# Nanobody mutations at the interface with MmcQ

The target is the bacterial MmcQ protein.

Target sequence: MDKTALFTWLDQRFSTKPEYLFKKHPEYAVFRHLKNKKWYALYMEVYPSVFNIDKQETWPILNVKLNPELIELLRLQPGYYPAYHMNKNYWLSIHLTAITLEELIPLIEESYYLTMEKRKK

Starting nanobody sequence: EVQLVESGGGLVQPGGSLRLSCAASGFDFSYYYMSWVRQAPGKGLEWIGVISTDGSTDYNPSLKSLVTISRDNSKNTLYLQMNSLRAEDTATYYCARLISVKGVLIYIPFGIWGQGTTVTVSS

The predicted pose of the binder on its target:
Amino acid sequence: MDKTALFTWLDQRFSTKPEYLFKKHPEYAVFRHLKNKKWYALYMEVYPSVFNIDKQETWPILNVKLNPELIELLRLQPGYYPAYHMNKNYWLSIHLTAITLEELIPLIEESYYLTMEKRKK
Amino acid sequence: EVQLVESGGGLVQPGGSLRLSCAASGFDFSYYYMSWVRQAPGKGLEWIGVISTDGSTDYNPSLKSLVTISRDNSKNTLYLQMNSLRAEDTATYYCARLISVKGVLIYIPFGIWGQGTTVTVSS
Repeated sequence: MDKTALFTWLDQRFSTKPEYLFKKHPEYAVFRHLKNKKWYALYMEVYPSVFNIDKQETWPILNVKLNPELIELLRLQPGYYPAYHMNKNYWLSIHLTAITLEELIPLIEESYYLTMEKRKK
Repeated sequence: EVQLVESGGGLVQPGGSLRLSCAASGFDFSYYYMSWVRQAPGKGLEWIGVISTDGSTDYNPSLKSLVTISRDNSKNTLYLQMNSLRAEDTATYYCARLISVKGVLIYIPFGIWGQGTTVTVSS
């Protein structure tokens, strides 16, 4: 999964531009709702050692918010890891090189849905 | 908002045919597997089949000769063609959205069904 393709898709689908809010990590990009400003995705470039994997190069990682039961299922699969920097019960780290766009898009849409402004119940 | 709206149900005579539709909105339809299930009065849910993102289908073996699932991604619409209908095909028919993660199909959102469309097969 290519970074440029992902950011283009997010712009086309949700009209969201990356926000670079981390001075020490200028490559980290936040994607948030236009209305409520909640984050629905965080792009990072991290060494896999944060996931206890010994590799010398950084991985492109996307954090998304998901239903906890879905997170538990996904964490068992290659390319899905306990969230780095976010609540591991509600967020999941996705290794973008290890998954297809077809797997990724529904997960981003679910994250967008879960973080959007809710109607009264 | 994510919505799935089934339509096309009604009264049909035995031996007849019907095509049901499921209109999808609020998500990128082309990236999801889609499925049809049904529930006869007083019975549990029965799986009919699933269609992948590329149009490949898999069916309940007991229904395979009677049904065809198709999709039109340009119209965000899922279809169920049913032929040679029998009284036992009387049911409420539901469409559902799924994701495939490493070959495992998961309904999303988990456990939520639409209102369905009712098919009655009777003289």

Each effect comes from assessing a predicted interface, so structures and outcomes alike are computed, not measured.

## Design 1: K102N

When K102N is introduced into CDR3 of the starting nanobody, the initial working design, predicted binding holds about steady. The starting binder cannot be placed reliably on the target, so the lysine's contacts are unknown. The asparagine forms a hydrogen bond with target Q77 but brings no clear advantage, and K102 stays.

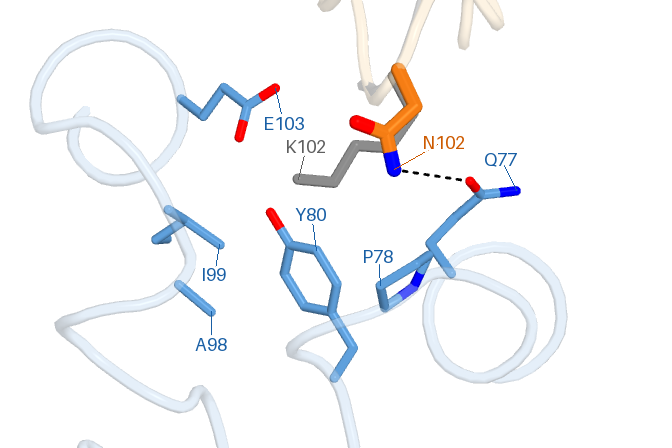
K102N is shown with the old side chain in gray, the new one in orange, and target residues including Q77, A98 and E103 in blue. In every panel, a dashed line is a polar contact in that particular model; the discussion ignores those that don't recur across predictions.

## Design 2: V101R

What V101R does is reduce predicted binding. It replaces a small hydrophobic side chain in CDR3 with a long, positively charged one. Neither version has a dependable pose, so contacts cannot explain the decline, and the mutation is dropped.

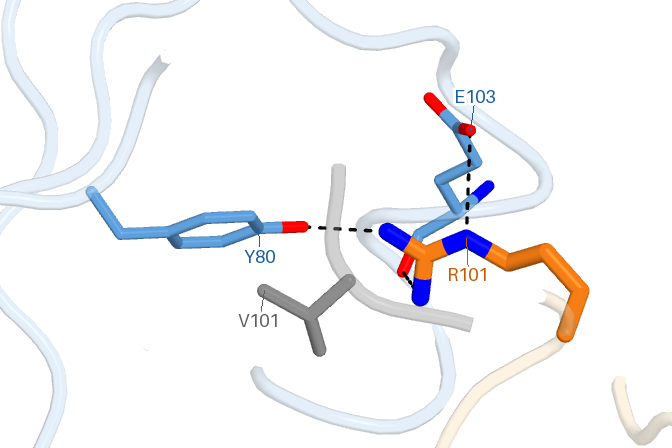
V101R is shown near target Y80 and E103, with the old binder laid onto the new pose.

## Design 3: V101Y

If the binder is given V101Y instead, it is expected to bind the target worse than the working design. The pose is again uncertain. Tyrosine and arginine are both much larger than valine, which may point to limited room at this position. V101 is retained.

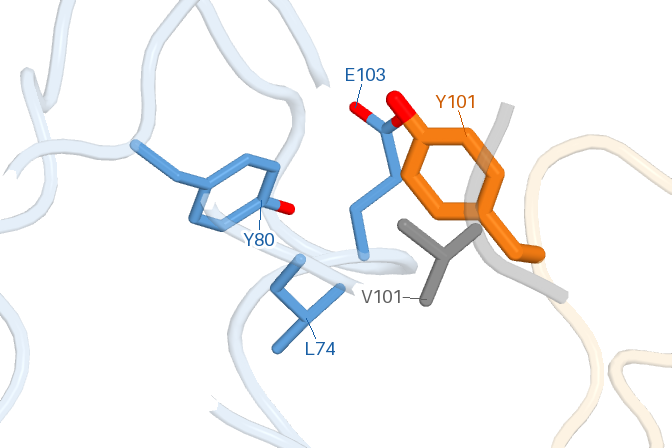
V101Y is shown with target L74, Y80 and E103.

## Design 4: F27E

Following F27E in CDR1, computed affinity decreases relative to the working design. An aromatic ring gives way to a negative charge, but the binder's placement is too doubtful to assign target partners to either. The working design is unchanged.

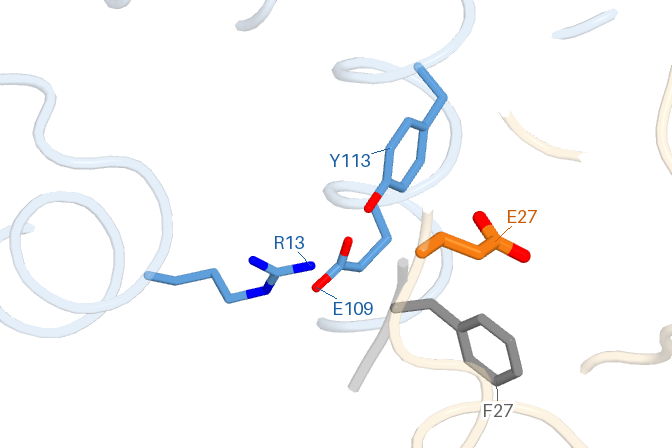
F27E is shown with target R13, E109 and Y113.

## Design 5: R97K and F110V

In terms of predicted binding, the CDR3 pair R97K and F110V is a step backward from the working design. The first keeps a positive charge, while the second trades a ring for a small branched group. With no reliable pose and neither mutation tested alone, the cause is unresolved. Both are discarded.

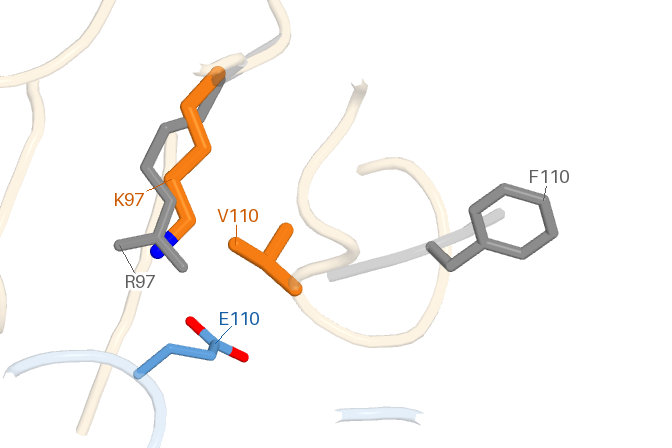
F110V and R97K are shown with target E110, with the old binder laid onto the new pose.

## Design 6: D28S

D28S versus the working design: predicted binding is far better. The previously uncertain complex now has a defined pose, in which S28 of CDR1 hydrogen-bonds to target E109 through both its backbone and its side chain.

An aspartate in the same place would probably repel this glutamate, which lies on a target helix. Serine removes the negative charge and offers a short hydroxyl side chain that can donate a hydrogen bond to the carboxylate. The D28S variant becomes the working design.

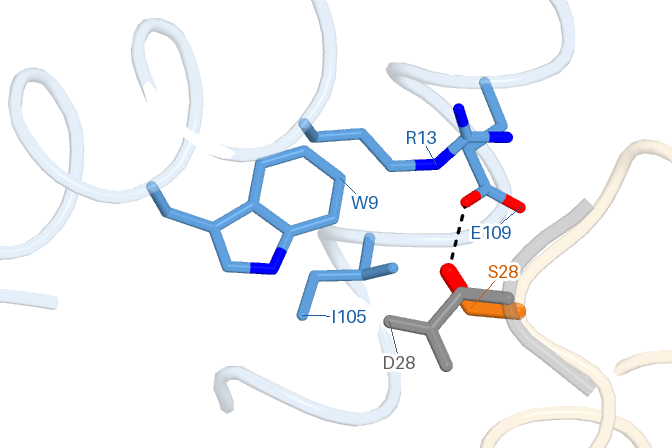
D28S is shown with target W9, R13, I105 and E109.

## Design 7: S100N and F110S

When S100N and F110S are introduced together into CDR3, modelled binding improves. Binder position 100 only grazes target E103, whether it holds serine or asparagine. Binder F110 has no consistent partner on the target, whereas S110 hydrogen-bonds to target E110 and rests against target Y113. Next to it, binder P109 gains contact with target N67.

A small polar residue may let the loop settle closer to this acidic surface. Neither mutation is tested alone, however, so the gain belongs to the pair, and both enter the working design.

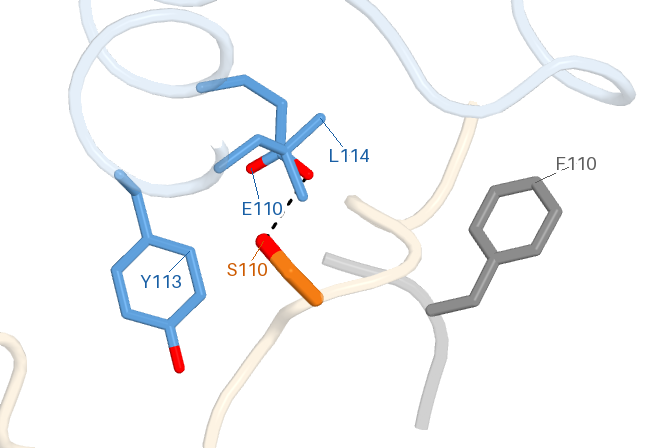
F110S is shown near target E110, Y113 and L114, with the old binder laid onto the new pose.

## Design 8: S28R

The effect of S28R is to reduce predicted binding sharply. The backbone hydrogen bond to target E109 survives, but the one from the serine hydroxyl is lost. The arginine lies against target E109 and R13, bringing its positive charge close to that of R13.

Although a nearby glutamate might seem to invite a basic residue, repulsion from target R13 and the missing bond probably outweigh any attraction. S28 is kept.

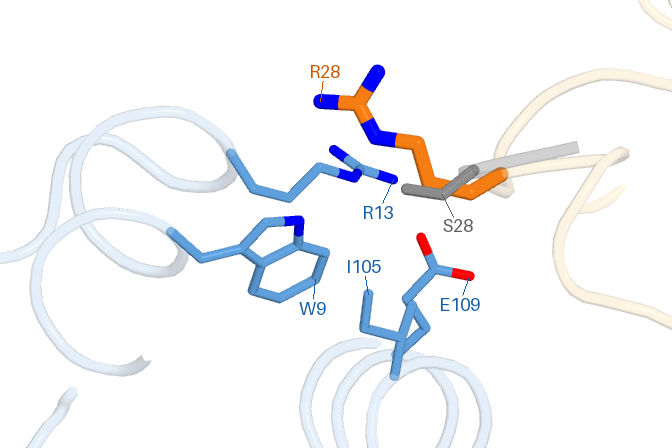
S28R is shown with target W9, R13, I105 and E109.

## Design 9: Y31I

Given Y31I in CDR1, the binder is expected to bind less well than the working design. The tyrosine spreads across target L101, E102, I105 and P106, while isoleucine reaches only I105 and P106. Hydrophobic character alone seems insufficient here, as the broad ring covers surface that the shorter side chain misses. Y31 stays.

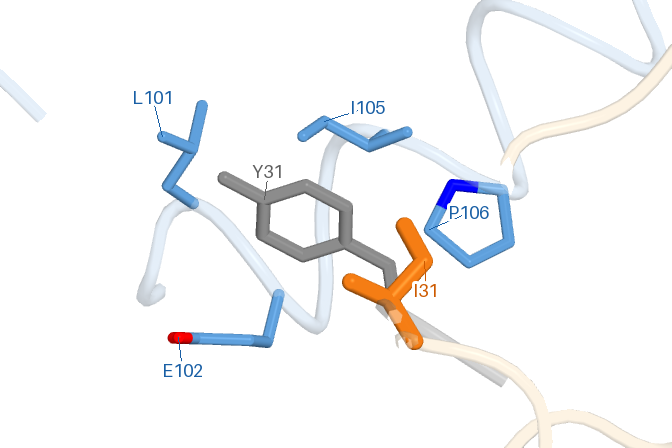
Y31I is shown with target L101, E102, I105 and P106.

## Design 10: F27K

Computed affinity following F27K, with the working design as reference, decreases. The phenylalanine makes only glancing contact with target R13 and E109. Lysine settles against R13, but backbone hydrogen bonds disappear on either side of it, between binder G26 and target R13 and between binder S28 and target E109. This suggests that lysine shifts CDR1 out of alignment, and the mutation is not carried forward.

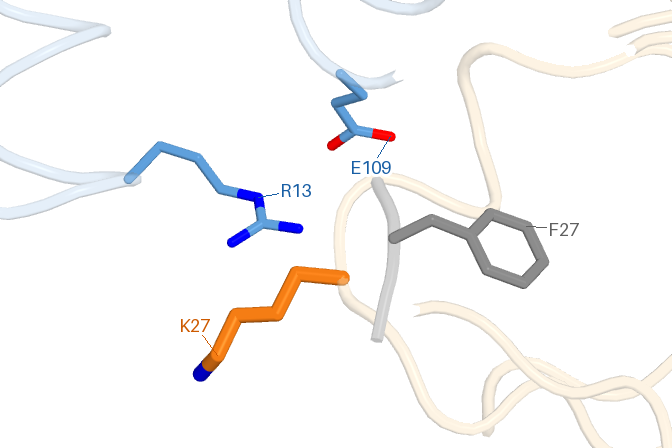
F27K is shown with target R13 and E109.

## Design 11: I108Y

For predicted binding, I108Y in CDR3 is a step back from the working design. Tyrosine presses against target E110, which isoleucine only brushes. Elsewhere, however, binder I99 loses contact with target P106, binder V101 with target Y80, and binder S110 with target Y113. The larger ring appears to make its local contact at the expense of the loop's overall fit, and I108 is retained.

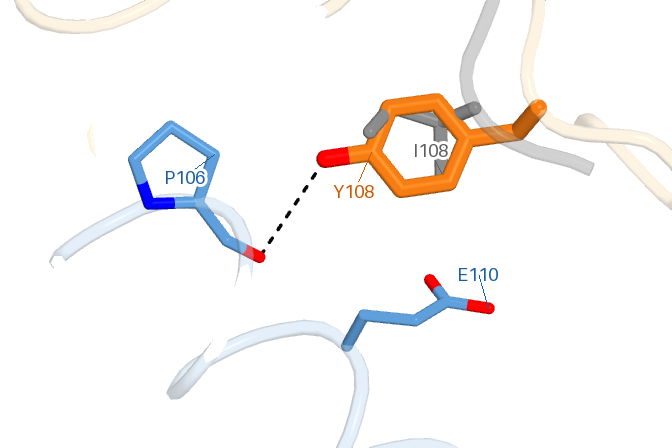
I108Y is shown with target P106 and E110.

## Design 12: P109S

P109S, set against the working design, gives roughly equivalent predicted binding. This CDR3 proline sits against target N67 and L70, while serine instead hydrogen-bonds to target E110. The new polar interaction plausibly offsets the lost packing. With no clear gain, the working design keeps P109.

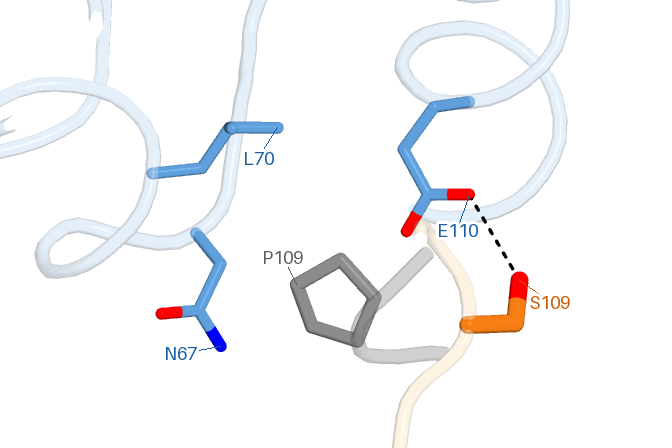
P109S is shown with target N67, L70 and E110.

## Design 13: S28G and T53A

When S28G in CDR1 and T53A in CDR2 are introduced into the working design, predicted binding declines steeply. Glycine preserves the backbone hydrogen bond to target E109 but has no side chain to supply the other. Alanine gives up the threonine's marginal contact with target E102.

Losing the serine hydroxyl and making CDR1 more flexible would fit the earlier results at position 28, but a contribution from T53A cannot be excluded. Neither mutation is kept.

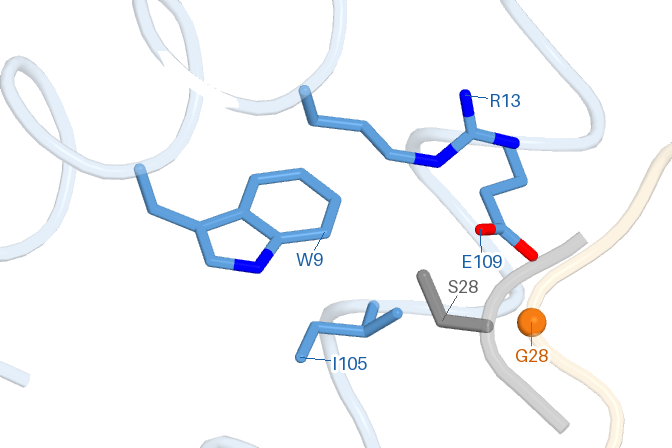
S28G is shown with target W9, R13, I105 and E109.

## Design 14: N100Y

What N100Y does is weaken modelled binding. The asparagine's faint contact with target E103 disappears, and the tyrosine finds no lasting partner on the target. Binder I112 does gain contact with target Y113, so the contacts do not clearly account for the decline. N100 remains in the working design.

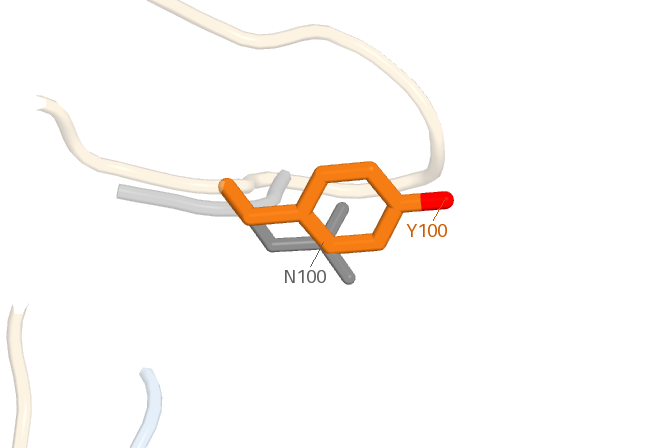
N100Y is shown with no target residue close enough to be drawn.

## Design 15: F27R

If the binder is given F27R, it is predicted to bind better than the working design. Where phenylalanine only skims target R13 and E109, arginine lies along target E109 and Y113 and forms a salt bridge with target E110.

These acidic neighbours may also explain the earlier decline with F27E. Positive charge cannot be the whole reason, since lysine also lowers predicted binding. Arginine's longer reach and flat guanidinium group probably let it engage target E110 without disturbing the CDR1 backbone. F27R joins the working design.

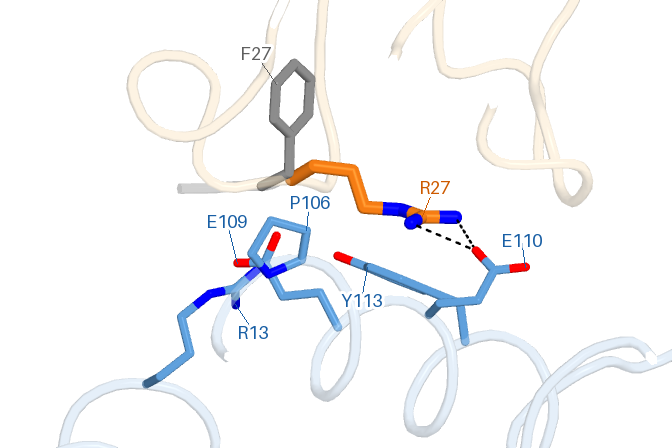
F27R is shown with target R13, P106, E109, E110 and Y113.

## Design 16: Y32P

Following Y32P in CDR1, computed affinity falls far below that of the working design. The tyrosine rests on target P106 and hydrogen-bonds to target E109, whereas the proline variant can no longer be positioned reliably. Proline lacks both the aromatic ring and the hydroxyl and also restricts the backbone, any of which could contribute. Y32 is kept.

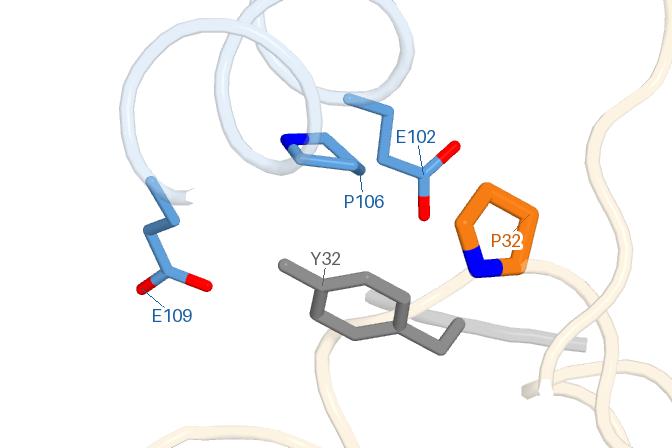
Y32P is shown near target E102, P106 and E109, with the variant laid onto the earlier design's pose.

## Design 17: Y32R and N100K

In terms of predicted binding, Y32R with N100K is a large step backward from the working design. Beforehand, binder Y32 engages target P106 and E109, and binder N100 lightly touches target E103. Afterward, there is no trustworthy pose.

Added positive charge evidently does not guarantee a fit to this glutamate-rich surface. Positions 32 and 100 have each been sensitive to a single substitution, so the loss cannot be assigned to one alone. Both mutations are discarded.

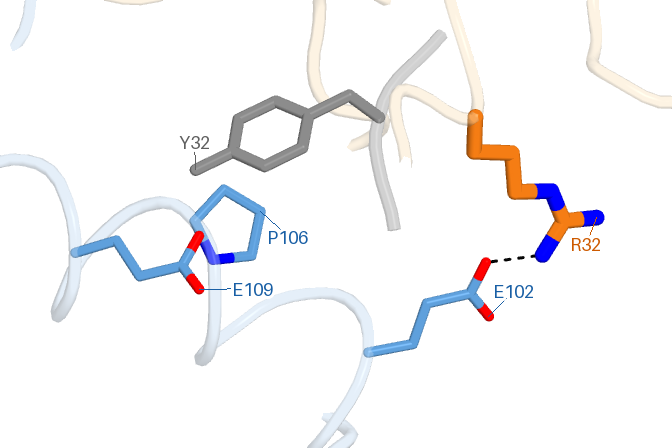
Y32R is shown with target E102, P106 and E109.

## The resulting nanobody

Design 15 is the best overall, carrying F27R, D28S, S100N and F110S. Its predicted binding is far better than that of the starting nanobody, and its interface is modelled with moderate confidence.

Final sequence: EVQLVESGGGLVQPGGSLRLSCAASGRSFSYYYMSWVRQAPGKGLEWIGVISTDGSTDYNPSLKSLVTISRDNSKNTLYLQMNSLRAEDTATYYCARLINVKGVLIYIPSGIWGQGTTVTVSS

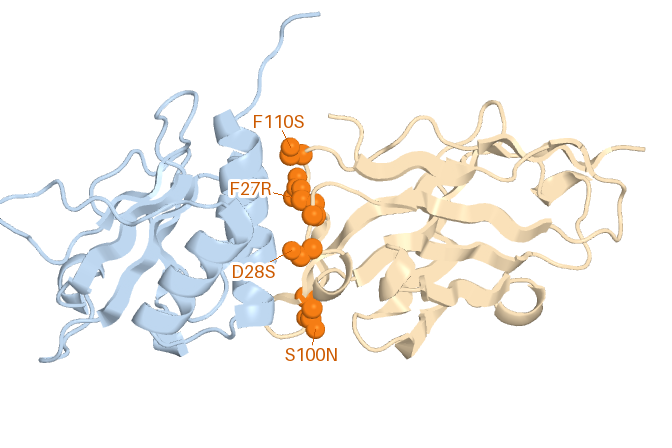
The whole final complex is shown with the target in pale blue, the binder in pale orange, and the side chains that differ from the start as orange spheres.

## What MmcQ wants from a binder

The predictions favor a CDR1 fitted closely to the target helix bearing P106, E109, E110 and Y113. At binder position 28 they favor a small, neutral hydrogen-bond donor, with serine bonding to target E109 through both side chain and backbone. At position 27 they favor arginine, which reaches target E110 while the backbone of binder G26 bonds to target R13. Tyrosines at binder positions 31 and 32 cover the surface around target P106, and Y32 adds another hydrogen bond to target E109.

In CDR3, the favored design uses compact hydrophobic side chains. Binder I99 meets target P106 and L107, binder V101 meets target L74, Q77 and Y80, and binder I106 and P109 gather around target L70, although serine does about as well at 109. Binder K102 forms a salt bridge with target E103 and a hydrogen bond to the backbone of target A98, though asparagine is comparable in the starting nanobody. Binder S110, favored together with N100, bonds to target E110 through its backbone in the final model.

The predictions disfavor aspartate or arginine at binder position 28, glutamate or lysine at 27, the tested replacements for Y31 and Y32, and bulkier residues at 100, 101 and 108. Across this acidic site, they favor well-placed hydrogen bonds and close fit over simply adding positive charge or bulk.